Antibody Fv variants against a Pseudomonas ABM domain-containing protein

The binder, an antibody Fv, covers a surface of a Pseudomonas ABM domain-containing protein where a helical stretch meets a strand, mixing hydrophobic and charged side chains. Every structure and binding outcome here comes from prediction, not from measurement.

Target sequence: MTIEAVTTVKIRAREVDSKKVEDQLAMGAAVLSRAAGCLNCLYTRRFSRSPEWILSTYWVDRASMAENMSSHQMQDFIRDIYECSLEVDFRCFVADGK

Starting Fv: VH: QVQLKQSGAELMKPGASVKISCKATGYDFSEYWMEWVKQRPGHGLEWIGEILAEIFFFNYNEKFKGKATLTADTSSNTAYMQLSSLTSEDSAVYYCARRDRRYFSLYSWKGFDFWGQGTSVTVSS VL: DIQLTQSPASLSASVGETVTITCRASGNKNIYVAWYQQKQGKSPQLLVYNTNSLADGVPSRFSGSGSGTQYSLKINSLQPEDFGNYYCQHRLRLTATFGGGTKLELK

The predicted pose of the binder on its target:
Amino acid sequence: MTIEAVTTVKIRAREVDSKKVEDQLAMGAAVLSRAAGCLNCLYTRRFSRSPEWILSTYWVDRASMAENMSSHQMQDFIRDIYECSLEVDFRCFVADGK
Amino acid sequence: QVQLKQSGAELMKPGASVKISCKATGYDFSEYWMEWVKQRPGHGLEWIGEILAEIFFFNYNEKFKGKATLTADTSSNTAYMQLSSLTSEDSAVYYCARRDRRYFSLYSWKGFDFWGQGTSVTVSS
Amino acid sequence: DIQLTQSPASLSASVGETVTITCRASGNKNIYVAWYQQKQGKSPQLLVYNTNSLADGVPSRFSGSGSGTQYSLKINSLQPEDFGNYYCQHRLRLTATFGGGTKLELK
């Protein structure tokens, strides 16, 4: 299985909201891990343990990533992240030249 | 040079639907939200909603859910807003505007730094 | 939801005067406010973002300030081209809200 697309969500929150953010990330990662064409989905916290995370989702192709991004489930997840975060940067990356 | 060019004026019957376009040139379409704003004569500005085309993400003002539908086409750098079930309350000038996509806690948005020329929609009685 | 109340609703002033337009937020936390100018028959134009940052090409006679629930746009030494409508705007999370507007007229 080859990774052809990646989505990343970089999140910074207030320390007091860390549990809320991690709860949302855990739920989102579980749903995304079952999405068609998802190869893996995980979140990591900044090494310094400051309230910063990256959620990374790996896709088999661009079409699977695009279809997931437009789904109601993904729209709701993105809204929930924005509601408990100070900064959010959501990006999509595709395999180069293939 | 940044430009947002909107489709022309529309004269519509009640109950119909209209689709307004906003073509972006002069910048990276994927790096900006497209915002939509309503202005009725003698009224202020109302925020309708926004779309970030690259990630297929959109937000609506609750007041406009069910009324407005936002879409975009990244291949033509064009955003669209469809208004459904038109009534006289929908007669207004509609603007598109762009907003930097980066979300920062202190400066989470840099305002709507470029606006289209507006599209007048008139719904006959 | 945070509501924005602009005051005054209209203001008459002469060229050369200094005027202040106020935007009050209903919440109790610091927000970030943008200000727009709209001349008759034209699209709005961004003047100020992030409460006190001037947009490119905006004359230095415009300034924004505020914190908490009170935000202001100040126009020093009004020029003939400054008459029109002014709107404050705030974004809270996923919702943007405009103030009701202030009409600035030549006295």

Numbering is sequential along each chain. Initially, heavy-chain CDR-H2 lies against the target's helical residues from Ala66 to Arg79, CDR-H3 runs along its Leu86 to Arg91 strand, and light-chain CDR-L3 reaches its Tyr82 and Glu83. Each trial modifies the best design so far, the incumbent, and is compared with it.

Trial 1 changes heavy-chain Phe58 to Gln, Arg101 to Lys and Ser105 to Leu. Phe58 makes backbone hydrogen bonds to target Gln75 and Arg79, Arg101 bonds to the target Phe90 backbone, and Ser105 pairs backbones with target Leu86. Predicted binding is about the same, and the starting design stays. Lys101 keeps the Phe90 bond, Gln58 only grazes its partners, and Leu105 rests against Leu86. New packing, including heavy-chain Trp33 on target Tyr82, may offset the lost bonds.

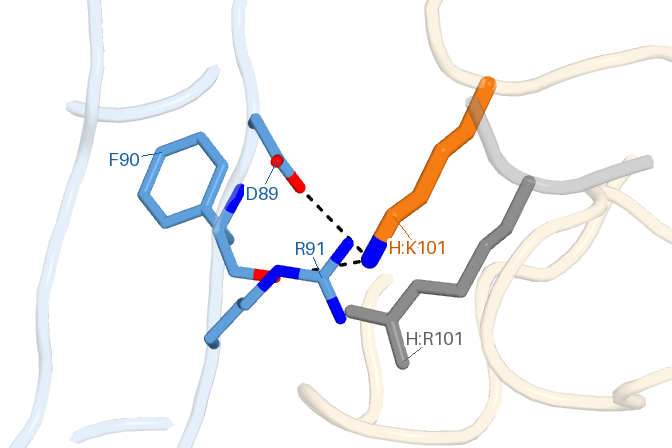
Heavy-chain Arg101 to Lys, with the old side chain gray, the new one orange, and target Asp89, Phe90 and Arg91 blue. The close-ups each come from a single predicted structure, whose polar contacts are dashed; the text follows the consensus of the predictions, so the two can differ.

Trial 2 changes heavy-chain Phe58, which contacts target Gln75 and Arg79, to Val, and Phe104, which brushes target Leu86 and Glu87, to Tyr. The pair is predicted to boost binding and becomes the incumbent. Val58 keeps the backbone bond to Arg79, Tyr104 remains peripheral, and heavy-chain Trp33 settles on target Tyr82. Position 58 apparently needs no ring, but neither substitution can be credited alone.

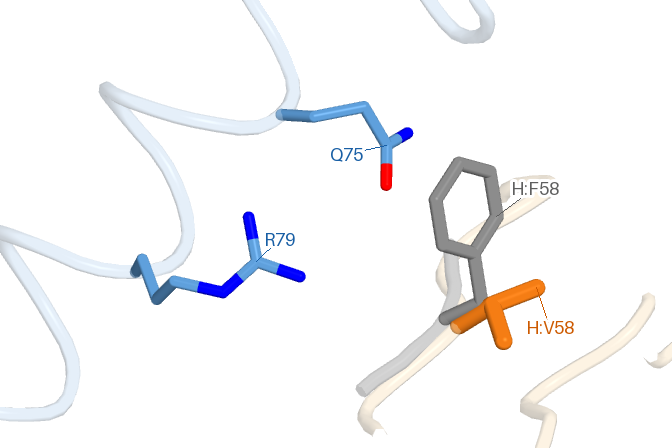
Heavy-chain Phe58 to Val beside target Gln75 and Arg79.

Trial 3 changes heavy-chain Leu106 to Glu and light-chain Tyr32 to Ala. Leu106 lies against target Tyr82 and pairs backbones with target Leu86, while Tyr32 has no stable contact. The variant ranks about level and is not kept. Neither new residue engages the target, so the Leu106 contacts seem dispensable.

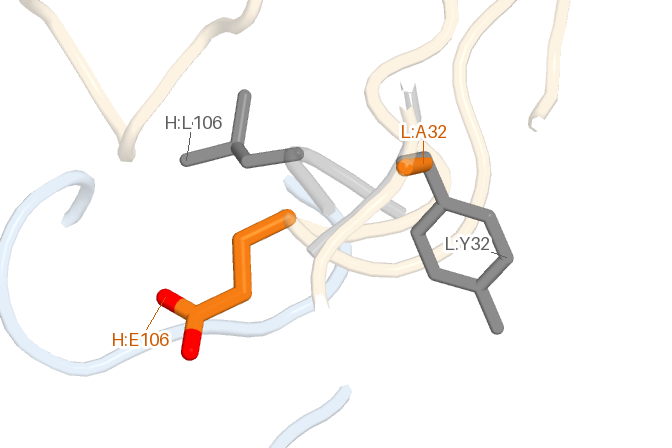
Heavy-chain Leu106 to Glu and light-chain Tyr32 to Ala, with the old binder overlaid on the new pose and no target residue near enough to draw.

Trial 4 changes heavy-chain Ile55 to Pro, Phe57 to Met and Tyr107 to Arg. Ile55 contacts target Met69 and Phe90, Phe57 covers target Ile78, Arg79 and Tyr82, and Tyr107 touches target Leu86. Predicted binding is far weaker, and no reliable complex emerges. Proline may distort CDR-H2 just as methionine removes its flat packing surface at 57.

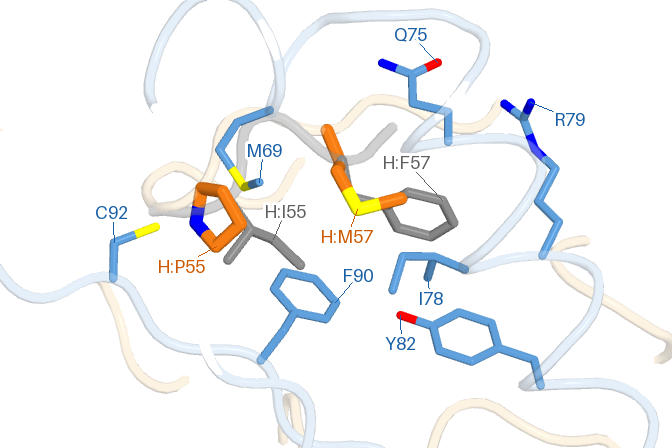
Heavy-chain Ile55 to Pro and Phe57 to Met near target Met69, Ile78, Arg79, Tyr82 and Phe90.

Trial 5 changes heavy-chain Phe56 to Ser, Phe57 to Tyr and Ser105 to Pro. Phe56 sits on target Ala66, Met69 and Ser70, Phe57 on target Ile78, Arg79 and Tyr82, and Ser105 skims the target strand. The set is predicted to diminish binding sharply, leaving the Fv's placement uncertain. Serine probably leaves the helix surface uncovered, although the added hydroxyl or the proline could also contribute.

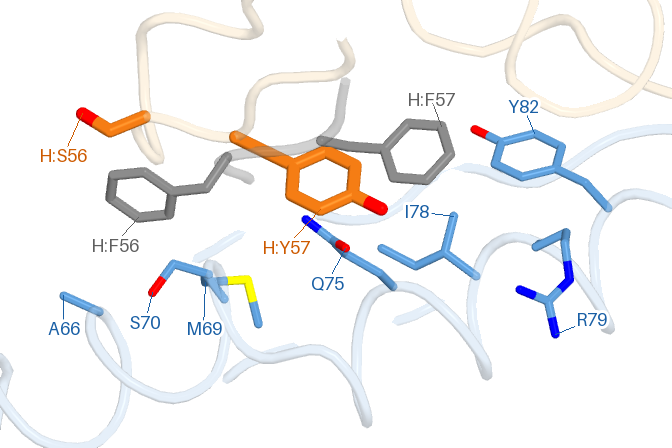
Heavy-chain Phe56 to Ser and Phe57 to Tyr near target Ala66, Met69, Ser70, Ile78, Arg79 and Tyr82.

Trial 6 changes heavy-chain Phe57 to Tyr, Asn59 to Ser and Tyr104 to Leu. Phe57 is set against target Ile78, Arg79 and Tyr82, whereas Asn59 only grazes target Arg79, and Tyr104 the target strand. The variant ranks far worse and cannot be placed dependably. With the other two positions so lightly engaged, a poorly accommodated hydroxyl at 57 is a plausible cause.

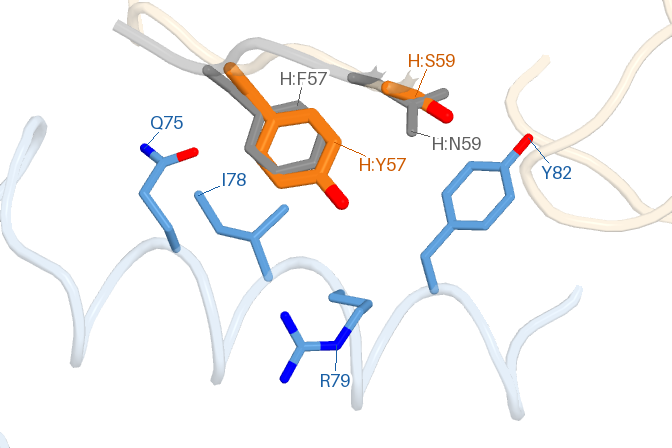
Heavy-chain Phe57 to Tyr and Asn59 to Ser near target Gln75, Ile78, Arg79 and Tyr82.

Trial 7 changes heavy-chain Phe29 to Leu, Leu52 to Phe and Phe56 to Trp. Only Phe56 has stable contacts, covering target Ala66, Met69 and Ser70 and bonding through its backbone to target Gln75. Predicted binding is stronger, and this variant takes over as incumbent. Trp56 preserves those contacts, Phe52 just reaches target Tyr82 and Phe90, and Leu29 makes no lasting contact. Heavy-chain Glu54 now meets target Cys92, while heavy-chain Ile55 and Tyr103 gain hydrogen bonds to target Gln75 and Tyr82, respectively. The larger side chains may seat the loops better, outweighing a lost salt bridge between heavy-chain Glu31 and target Arg91, but their separate effects are unknown.

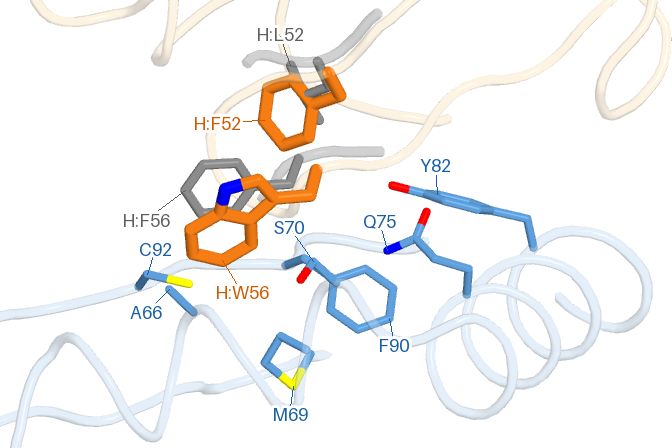
Heavy-chain Phe56 to Trp and Leu52 to Phe near target Ala66, Met69, Ser70, Tyr82 and Phe90.

Trial 8 changes heavy-chain Leu106 to Glu and light-chain Lys29 to Ile, neither of which holds a contact in the incumbent. Predicted binding is essentially unchanged, and the incumbent stays. Glu106 forms a salt bridge with target Arg14, and Ile29 stays unengaged. An ion pair at the rim may gain little over interaction with water.

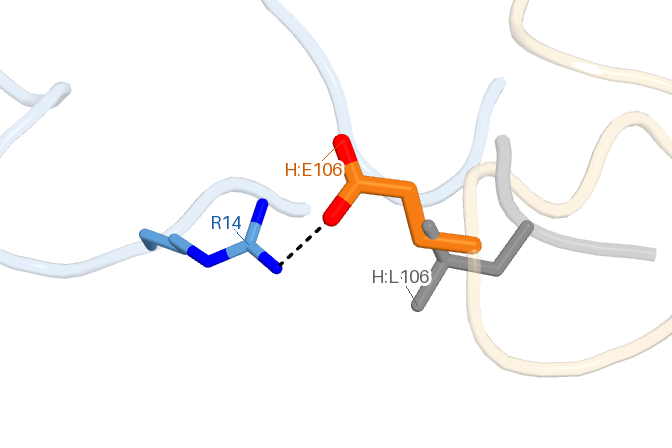
Heavy-chain Leu106 to Glu beside target Arg14.

Trial 9 changes heavy-chain Tyr103 to Ile and the unengaged Leu106 to Glu. Tyr103 lies against target Tyr82, Glu87 and Val88, bonds to the Tyr82 backbone, and pairs backbones with Val88. The variant ranks far worse. Ile103 retains only packing on Tyr82, and heavy-chain Ser105 loses its backbone bond to target Leu86, although Glu106 reaches target Arg14 and Leu86. Since Glu106 is tolerated in trial 8, the likely cause is that isoleucine cannot hold CDR-H3 along the strand.

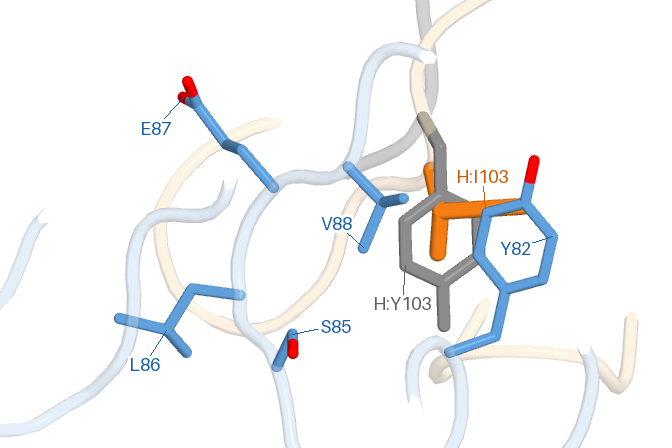
Heavy-chain Tyr103 to Ile near target Tyr82, Leu86, Glu87 and Val88.

Trial 10 changes heavy-chain Tyr103 to Ile, Leu106 to Glu and Trp109 to Phe. Of these, only Tyr103 engages the target, at Tyr82, Glu87 and Val88. Predicted binding is weaker. Ile103 again keeps only Tyr82, Glu106 touches target Leu86, and Phe109 has no stable partner. The contacts do not explain why the loss is smaller than in trial 9.

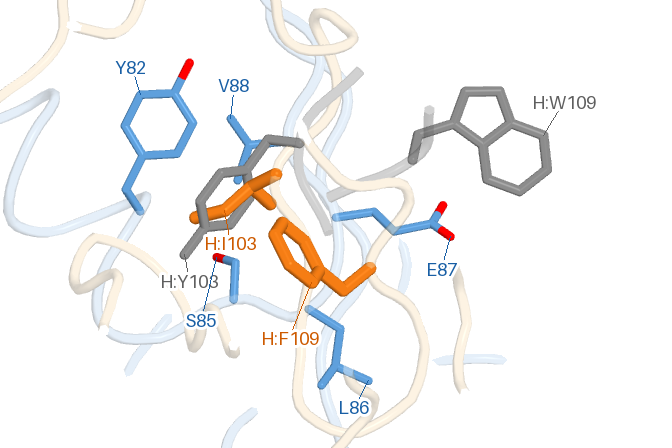
Heavy-chain Tyr103 to Ile and Trp109 to Phe, with target Tyr82, Leu86, Glu87 and Val88.

Trial 11 changes heavy-chain Tyr103, which spans target Tyr82 and the strand, to Ile, and the noncontacting light-chain Asn30 to Gly. The pair is predicted to diminish binding greatly. Ile103 merely brushes target Glu87, Gly30 makes no stable contact, and heavy-chain Ile55 loses its bond to target Gln75. Removing the tyrosine may therefore loosen CDR-H2 as well.

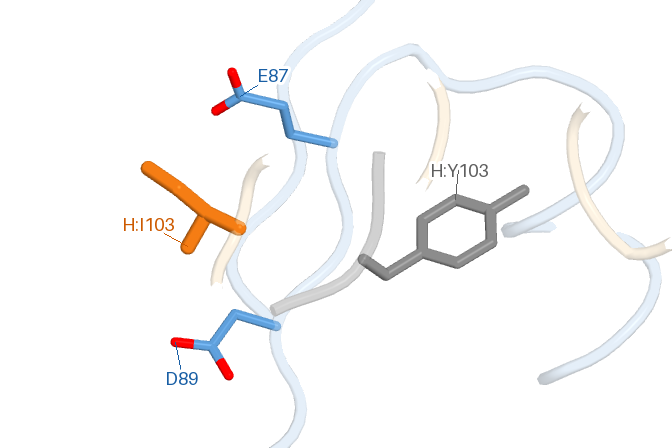
Heavy-chain Tyr103 to Ile near target Glu87 and Asp89, with the old binder overlaid on the new pose.

Trial 12 changes heavy-chain Val58 to Gln and Tyr103 to Phe, and light-chain Arg93 to Phe. Val58 bonds to target Arg79, Tyr103 to the target Tyr82 and Val88 backbones, and Arg93 to the target Glu83 backbone. The variant ranks far worse and docks differently. Gln58 disengages, Phe103 moves to target Met69, Phe90 and Cys92, and Phe93 to target Met74, Gln75, Ile78 and Phe90. The lost hydroxyl and guanidinium groups may have helped fix the original orientation.

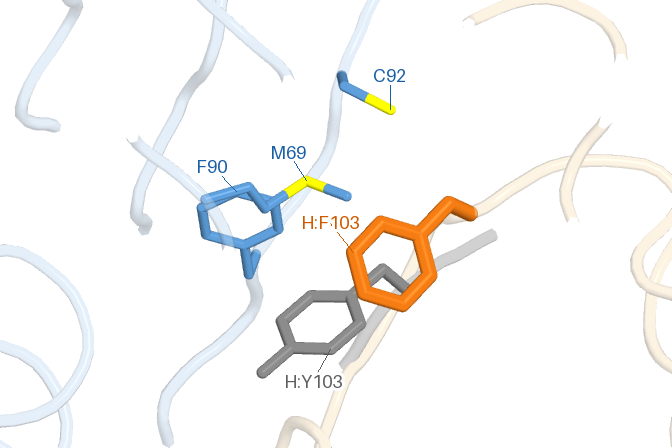
Heavy-chain Tyr103 to Phe near target Met69, Phe90 and Cys92, with the old binder overlaid on the new pose.

Trial 13 changes heavy-chain Tyr103 to Ile and Leu106 to Glu, and light-chain Asn30 to Gly. Only Tyr103 has target partners, namely Tyr82, Glu87 and Val88. Predicted binding is much weaker. Ile103 holds no contact, and heavy-chain Ile55 loses its bond to target Gln75. New packing by Glu106 on target Leu86 and heavy-chain Arg102 on target Asp89 apparently cannot replace the tyrosine.

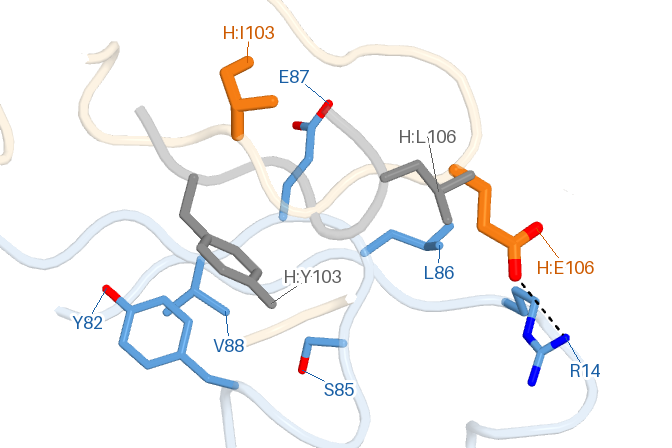
Heavy-chain Tyr103 to Ile and Leu106 to Glu, with target Arg14, Tyr82, Leu86, Glu87 and Val88.

Trial 14 changes heavy-chain Phe52 to Arg, Phe57 to Asp and Val58 to Gln. Phe52 skims target Tyr82 and Phe90, Phe57 covers target Gln75, Ile78, Arg79 and Tyr82, and Val58 bonds to Arg79. The set ranks far worse, with no trustworthy binding arrangement. Burying charges where rings lay is probably costly, even with Arg79 near the aspartate.

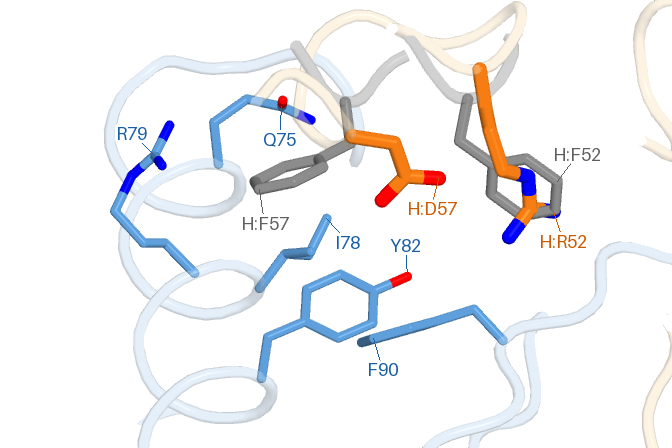
Heavy-chain Phe57 to Asp and Phe52 to Arg, overlaid on the incumbent's pose near target Ile78, Arg79, Tyr82 and Phe90.

Trial 15 changes heavy-chain Phe52 to Leu, Tyr103 to Ile and Tyr107 to Asp. Phe52 grazes target Tyr82 and Phe90, Tyr103 grips target Tyr82 and the strand, and Tyr107 is unengaged. Predicted binding is far weaker. Among the new residues only Ile103 holds a contact, with Tyr82. Heavy-chain Leu106 gains target Leu86, but heavy-chain Ile55 and Asn59 lose target Ile78 and Arg79, respectively. Loss of Tyr103 is again the likeliest reason.

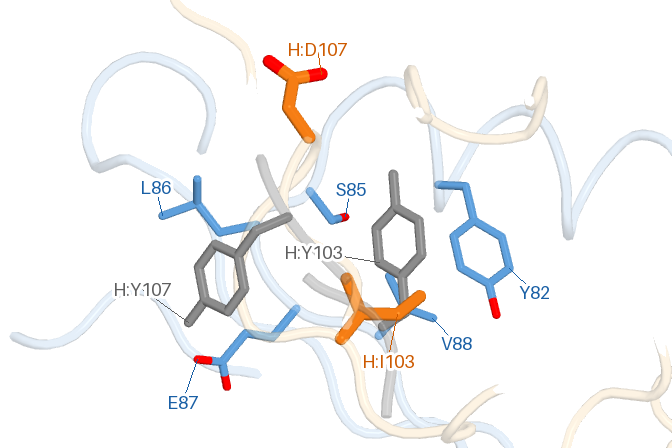
Heavy-chain Tyr103 to Ile and Tyr107 to Asp, with target Tyr82, Leu86, Glu87 and Val88.

The best design comes from trial 7 and carries heavy-chain Phe29 to Leu, Leu52 to Phe, Phe56 to Trp, Phe58 to Val and Phe104 to Tyr. It ranks far better than the start, and its interface is predicted with confidence.

Final Fv: VH: QVQLKQSGAELMKPGASVKISCKATGYDLSEYWMEWVKQRPGHGLEWIGEIFAEIWFVNYNEKFKGKATLTADTSSNTAYMQLSSLTSEDSAVYYCARRDRRYYSLYSWKGFDFWGQGTSVTVSS VL: DIQLTQSPASLSASVGETVTITCRASGNKNIYVAWYQQKQGKSPQLLVYNTNSLADGVPSRFSGSGSGTQYSLKINSLQPEDFGNYYCQHRLRLTATFGGGTKLELK

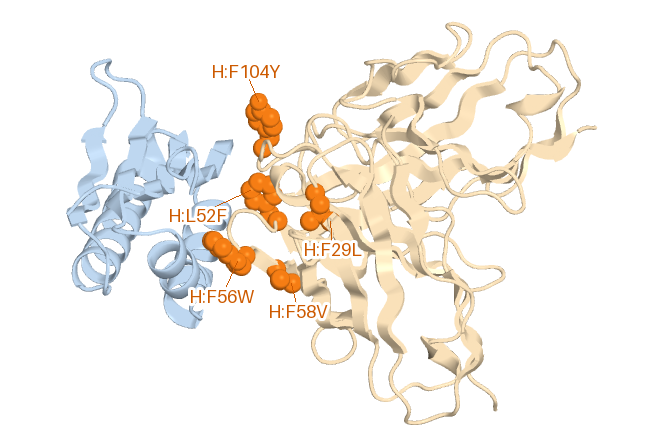
The final complex, with the target pale blue, the binder pale orange and side chains that differ from the start as orange spheres.

Against the target's helices, the predictions favor a hydrophobic CDR-H2: heavy-chain Ile55 on target Ile78 and Phe90, a large aromatic at 56 over target Ala66, Met69 and Ser70, and Phe57 on target Gln75, Ile78, Arg79 and Tyr82. Valine suffices at 58, which bonds through its backbone. Along the strand, they favor heavy-chain Tyr103, whose ring and hydrogen bonds link target Tyr82 and Val88. The best design also keeps a basic residue at heavy-chain 101 by the target Phe90 backbone, and light-chain Arg93 and Leu94 by target Glu83 and Tyr82. Every variant replacing Phe57 or Tyr103 ranks worse, even with a similar ring, although neither is changed alone. The predictions argue against such replacements and, more tentatively, against prolines in the contact loops, and they show no benefit from adding a salt bridge at the rim.